The target is an HTH iclR-type domain-containing protein from Pseudoalteromonas.

Target sequence: MRLEKELRVVRLPNEPKSNKPKQQTQRRYGHNIKDWWLKCINTIQIHFRKQGKVPKSKRDKTAFILFVALQHLNKDSAFEKLVKINGELIGFSLEELDGLTKTAKSTFYKYKKETLAEYLEDLLDYCPEYLFTKPKVKLSSDEIKQRQKKAAKDTAIKKRNSSRELVREAFNELINETGKKPTQRQVAERAGLGLRTVKRYWC

Starting minibinder: QSMMDELLEIMRENGVSEETVERLKNASNDEAIEMLYDLIGDIPEKGGKSEADKQMKHAMFDVLNYLWYYN

The predicted pose of the binder on its target:
Amino acid sequence: MRLEKELRVVRLPNEPKSNKPKQQTQRRYGHNIKDWWLKCINTIQIHFRKQGKVPKSKRDKTAFILFVALQHLNKDSAFEKLVKINGELIGFSLEELDGLTKTAKSTFYKYKKETLAEYLEDLLDYCPEYLFTKPKVKLSSDEIKQRQKKAAKDTAIKKRNSSRELVREAFNELINETGKKPTQRQVAERAGLGLRTVKRYWC
Amino acid sequence: QSMMDELLEIMRENGVSEETVERLKNASNDEAIEMLYDLIGDIPEKGGKSEADKQMKHAMFDVLNYLWYYN
């Protein structure tokens, strides 16, 4: 009993929380779940900034969807970021926002993708297909994808001038997965490069 | 950063004016966010034929998402 309690406490400090097992399913660029939610949030913002403000009839649904999306990114900062978007685009009082968002007190309120697509189409008056289009590579043979990735990795390693690209790719992948700036060591491990090489191409 | 440099090059390859590219390159984070809102919103959904437009929109989202969330 006490061991389990202490393990929870010990795990908390300075450790990235993103140890979720990642299935090596698809391309990393813009396909991890945090990037998807960010695209969703920014799709909504792009649309209503073009109109100037969220129409009165759409304010409740817009604020609720934004809050849920923000919670999927970071539960602790979700309301603060919603308040900022509200001041720019929605126009609720803080009291109204607090009331609207309390029904999403669960940290993992989850939309079905089909339902969210319908709600977004209703809000935006178009379907944002880039959110709901499958990756260009359908779930074809996993063996083919792994062989292609291995071949691409081997070629990139042989090309010395591609090390800059590997560092950049690993850096972006780690930020997208964890929500935090990675260390040079983390990038080196992810990219399959030496620490000196990562340091050479760091920012 | 490196995502921005990649975006700027994709924009040049796809015929975006050098004036627009330079403005985005020299923009503050907040200005870049505002420009990216406009630029993404102007890429047509119906163009359909252009992998270049899809690539550019994805690169713009990558930069926008980073600046907006981590800035």

Every structure and binding outcome here comes from prediction, with nothing measured in the lab.

## Variant 1: Y69->F

Y69->F scores far below the starting design. Y69, on the binder's fourth helix, rests against target L38, L73 and K81, but with phenylalanine there the binder cannot be placed reliably. The replacement removes only a hydroxyl, so that group may matter, although it has no hydrogen bond in the starting model to explain why.

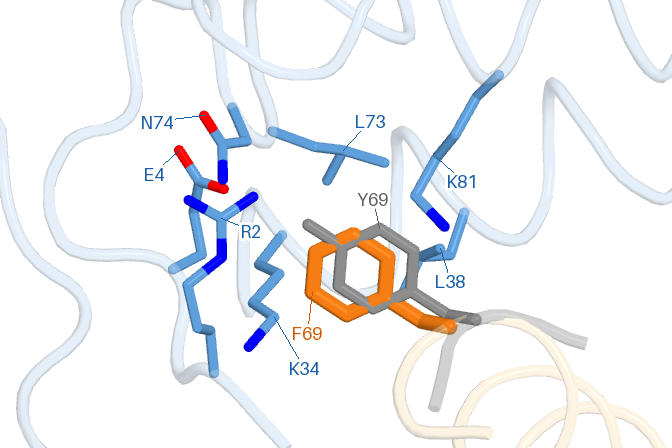
Y69->F near target L38, L73 and K81, with the old side chain gray, the new one orange and target residues blue. Throughout, dashed lines are the polar contacts of just the one model drawn; some don't hold up in repeat predictions, and the text doesn't count them.

## Variant 2: H58->Q

H58->Q, also on helix 4, lands far below the start. The histidine hydrogen-bonds to target K39, while the variant has no dependable bound arrangement. Glutamine can form hydrogen bonds too, but perhaps not with the geometry the ring provides.

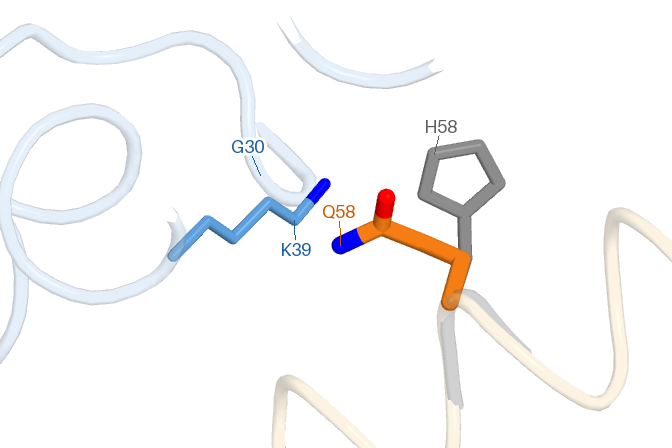
H58->Q laid onto the earlier design's pose, beside target G30 and K39.

## Variant 3: Q1->L

Q1->L scores about level with the start and is not kept. Neither residue makes a lasting target contact from the binder's N-terminal loop. The binder shifts and its Y37 stops packing against target Q45, at no apparent cost.

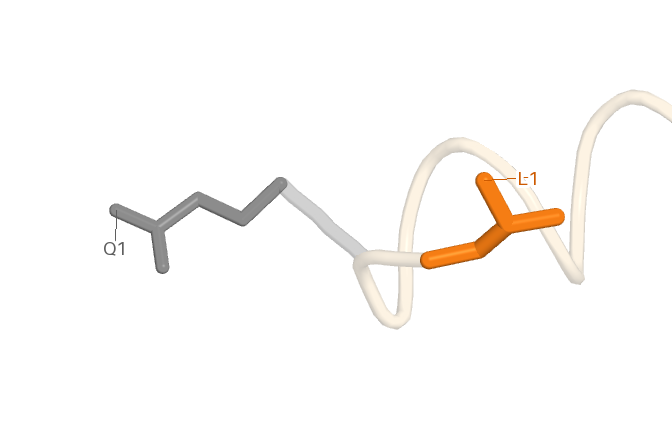
Q1->L with the old binder laid onto the new pose and no target residue close enough to draw.

## Variant 4: F61->T

With F61->T, the design falls far below the start. F61 reaches from helix 4 to target K39, I46 and Y130, and the threonine variant yields no trustworthy pose. A small, polar side chain probably cannot cover the surface that the ring spans.

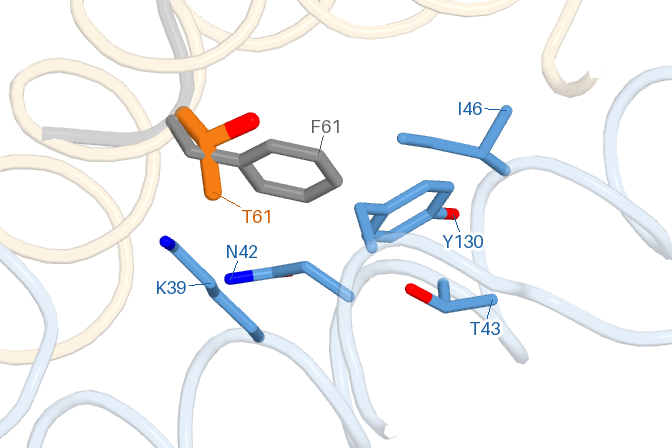
F61->T laid onto the earlier design's pose, among target K39, N42, T43, I46 and Y130.

## Variant 5: K57->R

K57->R scores above the start and becomes the best design so far. This helix 4 position lies against target Y130 both before and after, though the pose moves. Arginine's flat guanidinium group may sit well on an aromatic ring, but the unchanged contact leaves the gain unexplained.

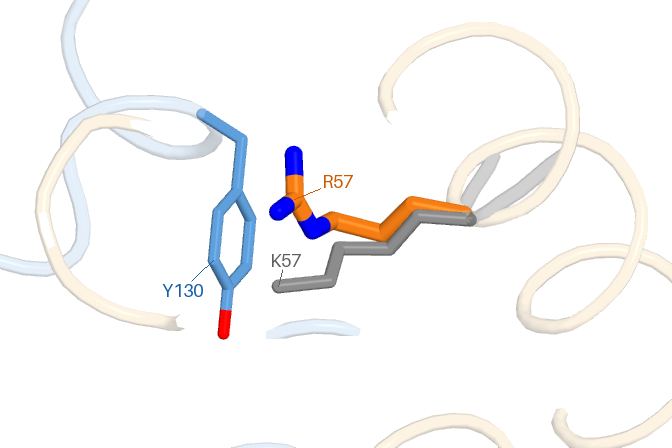
K57->R beside target Y130, with the old binder laid onto the new pose.

## Variant 6: R57->E

R57->E comes out about even with the best design so far, so R57 stays. The binder shifts, and glutamate leans on target Y130 as arginine does. Since reversing the charge makes so little difference, arginine's advantage over lysine is unlikely to depend on positive charge or on anything unique to guanidinium.

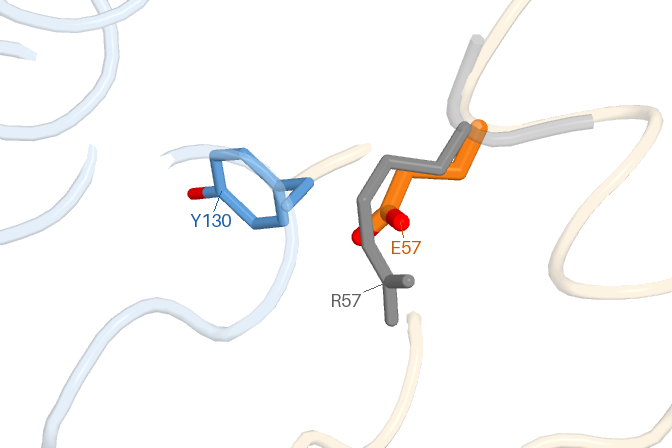
R57->E next to target Y130.

## Variant 7: Y69->T

Y69->T scores far below the best design so far. Threonine only grazes target L38 and loses the tyrosine's contacts with L73 and K81. As the pose shifts, binder N65 gives up its hydrogen bond to target N42, binder Y37 gains one there, and binder W68 leaves target I85. A large side chain at 69 seems to help seat this end of the helix.

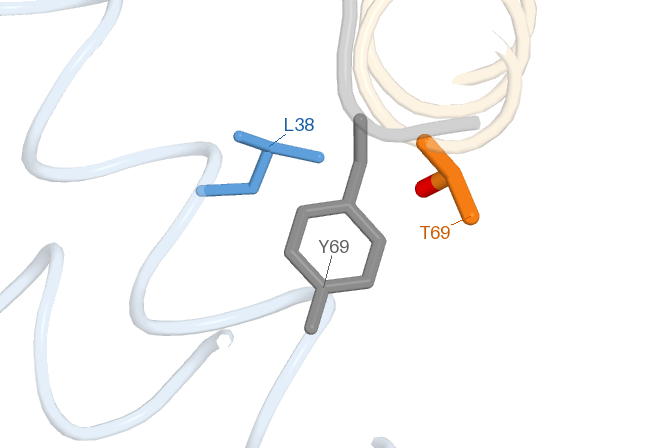
Y69->T near target L38, with the old binder overlaid on the new pose.

## Variant 8: E51->T

The helix 4 replacement E51->T drops far below the best design so far. Neither side chain holds a steady target contact, so the contacts do not account for this, although the pose changes. Threonine's lower helix propensity is one possible cause.

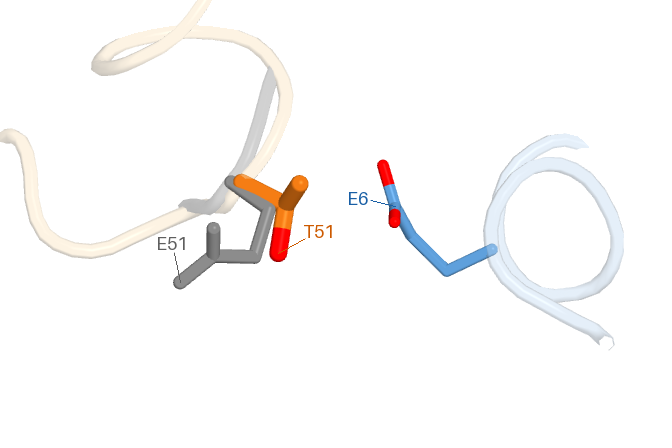
E51->T and target E6, with the old binder laid onto the new pose.

## Variant 9: Q55->R

Q55->R ends up far below the best design so far. Q55, on helix 4, has no consistent target partner, yet with arginine the binder's placement becomes uncertain. No lost contact explains it, a reminder that positions outside the modelled interface are not automatically free to change.

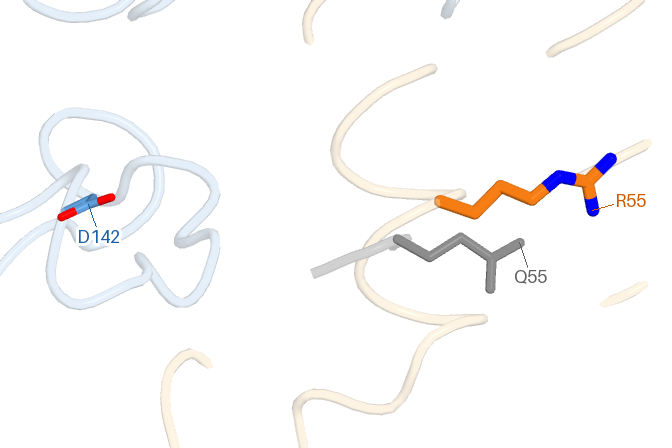
Q55->R shown with target D142.

## Variant 10: M3->F

M3->F roughly ties with the best design so far and is not carried forward. Methionine on helix 1 has no stable target contact, whereas phenylalanine meets target R27 in a shifted pose. This added contact away from the main site brings no clear predicted benefit.

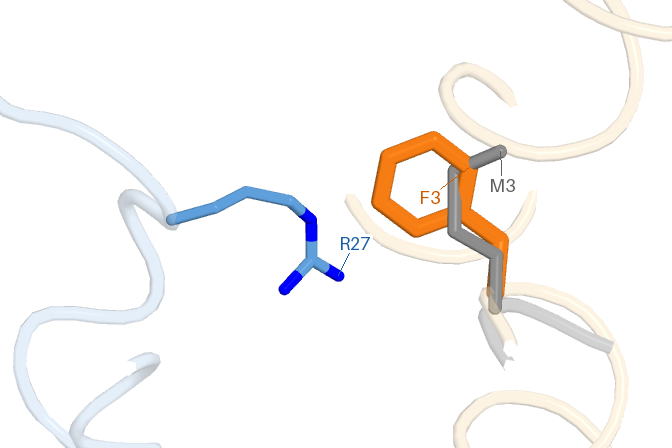
M3->F beside target R27, with the old binder overlaid on the new pose.

## Variant 11: E45->R

E45->R scores about the same as the best design so far, and E45 is retained. Arginine keeps this helix 3 position against target Y126 and adds a hydrogen bond to target H47. The pose also moves, and binder D42 forms a salt bridge with target K50. These polar gains may do little more than repay the cost of shedding water.

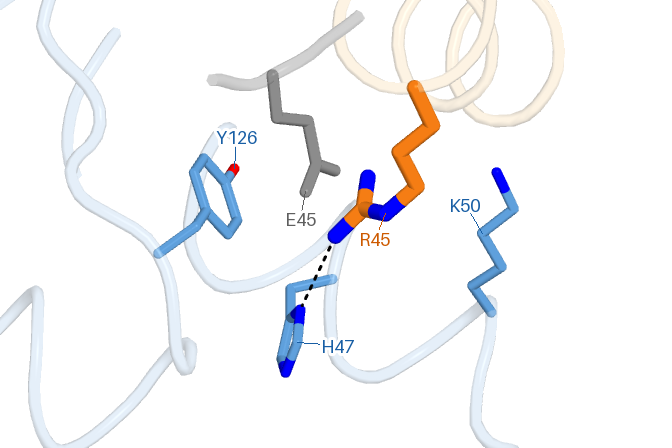
E45->R among target H47, K50 and Y126, with the old binder laid onto the new pose.

## Variant 12: M3->Y

M3->Y is on a par with the best design so far, so M3 remains. The pose shifts, but tyrosine, like methionine, finds no lasting partner on the target. Neither aromatic replacement suggests that position 3 has much influence.

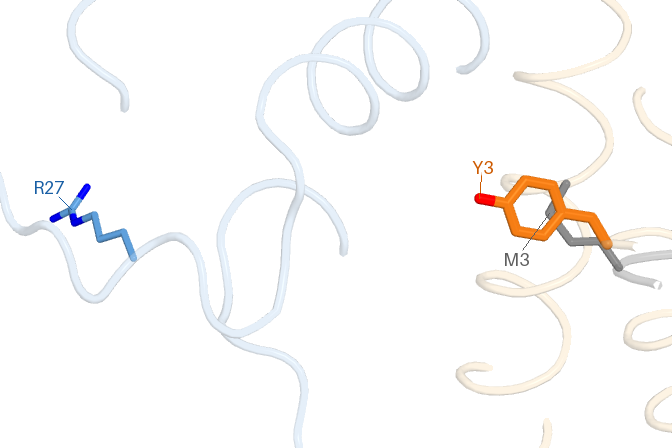
M3->Y shown with target R27.

## Variant 13: Y37->M

Y37->M scores above the best design so far and is carried forward alongside R57. Going into this variant, Y37 on helix 3 lies against target I46 and R49. Methionine keeps those contacts and also reaches target Q45, while binder E34 trades its salt bridge with R49 for packing as the pose adjusts. A flexible, nonpolar chain may follow this face of the target helix better than a rigid ring.

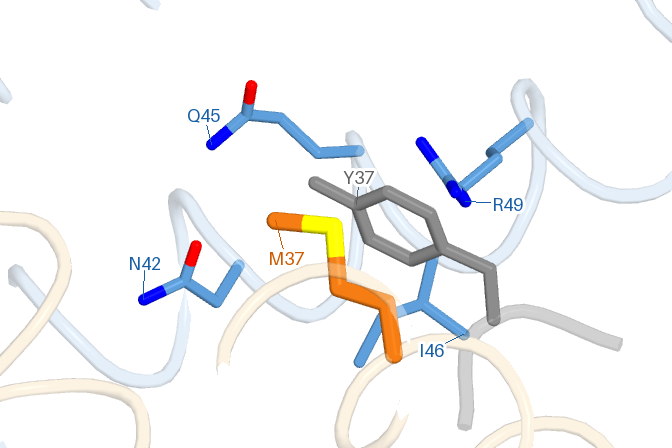
Y37->M among target N42, Q45, I46 and R49.

## Variant 14: Y69->L

Y69->L comes in far below the best design so far. Leucine holds on to target L38 but loses L73 and K81. In the altered pose, binder W68 picks up K81 and binder E34 regains its salt bridge with target R49, without making up the difference. With phenylalanine and threonine also faring poorly, this position appears to need tyrosine's combination of ring, reach and polar tip.

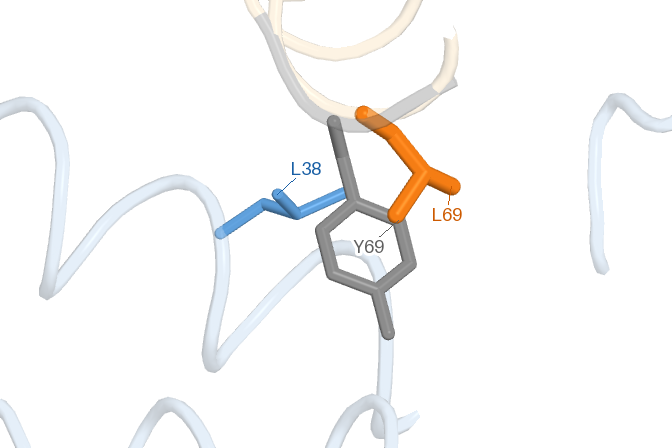
Y69->L near target L38, with the old binder laid onto the new pose.

## Variant 15: F61->L

F61->L puts the variant far below the best design so far. F61 at this stage touches target K39, N42, I46 and Y130, of which leucine keeps only Y130. The binder shifts, gaining a salt bridge from its D62 to target K39 but losing the packing of its E34 on target R49 and its W68 on target L70. Taken with the threonine result, this suggests that the site needs a broad ring as well as hydrophobicity.

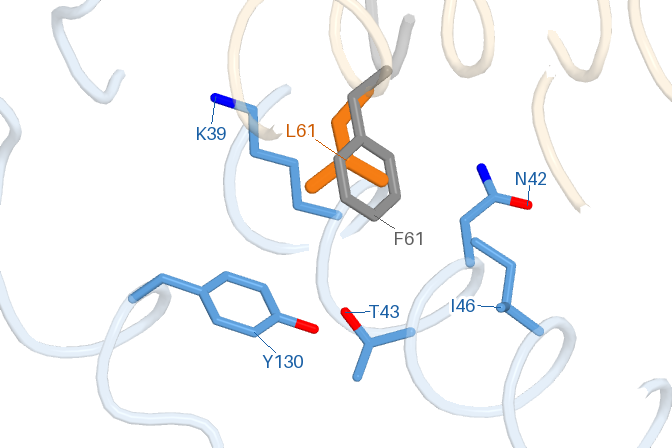
F61->L among target K39, N42, T43, I46 and Y130.

## Variant 16: P44->I

P44->I scores above the best design so far and is kept. Proline on helix 3 makes no steady target contact, while isoleucine nestles against target Y126 and Y130. In the new pose, binder D42 and E45 form salt bridges with target K50, which loses its hydrogen bond to the backbone of binder G41. Binder E45 also leaves Y126, and binder E34 stops packing against target R49. The gain plausibly comes from covering the tyrosines, though the salt bridges or the removal of a helical proline could contribute.

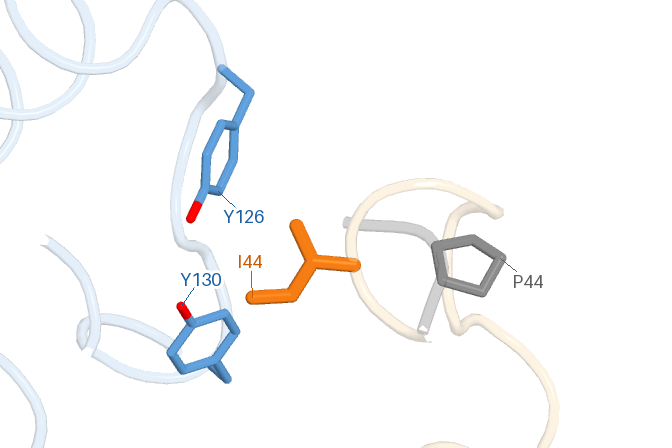
P44->I beside target Y126 and Y130.

## The resulting design

The best design overall carries Y37->M, P44->I and K57->R, and it scores far above the start with a confidently predicted interface.

Final sequence: QSMMDELLEIMRENGVSEETVERLKNASNDEAIEMLMDLIGDIIEKGGKSEADKQMRHAMFDVLNYLWYYN

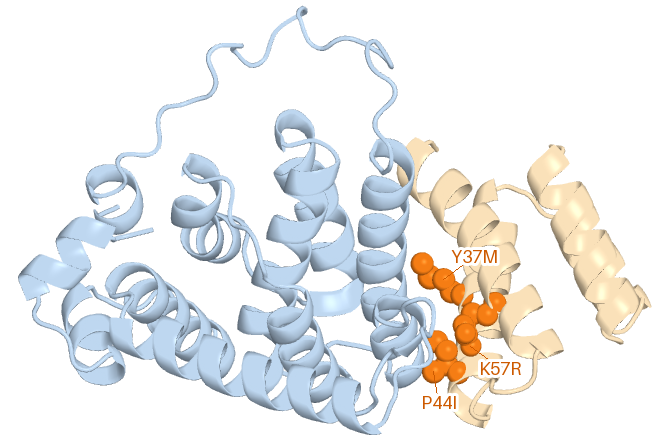
The whole final complex, with the target pale blue, the binder pale orange and the side chains that differ from the start as orange spheres.

## What this target wants

The predictions favor large aromatic side chains along binder helix 4. F61 covers target K39, N42, I46 and Y130, while Y69 covers L38, L73 and K81 and makes a backbone hydrogen bond with K81. Binder W68 lies across target L38, I41, Q45, L70 and I85, and target N42 receives packing from binder L64 and a hydrogen bond from binder N65, though positions 64, 65 and 68 are untested. At binder position 57, against target Y130, arginine is favored over lysine, and glutamate does about as well as arginine.

On helix 3, the models prefer nonpolar side chains: methionine at 37 against target Q45, I46 and R49, and isoleucine at 44 against target Y126 and Y130, with binder I40 also resting on I46. Acidic residues border this patch, binder E34 pairing with target R49 and binder D42 and E45 with target K50, although an extra salt bridge does not reliably improve a design.

The predictions argue against shrinking binder F61, replacing Y69 even with phenylalanine, or making the helix 4 replacements H58->Q, E51->T and Q55->R. The changes tried near the binder's N-terminus are tolerated but offer no clear gain in predicted binding.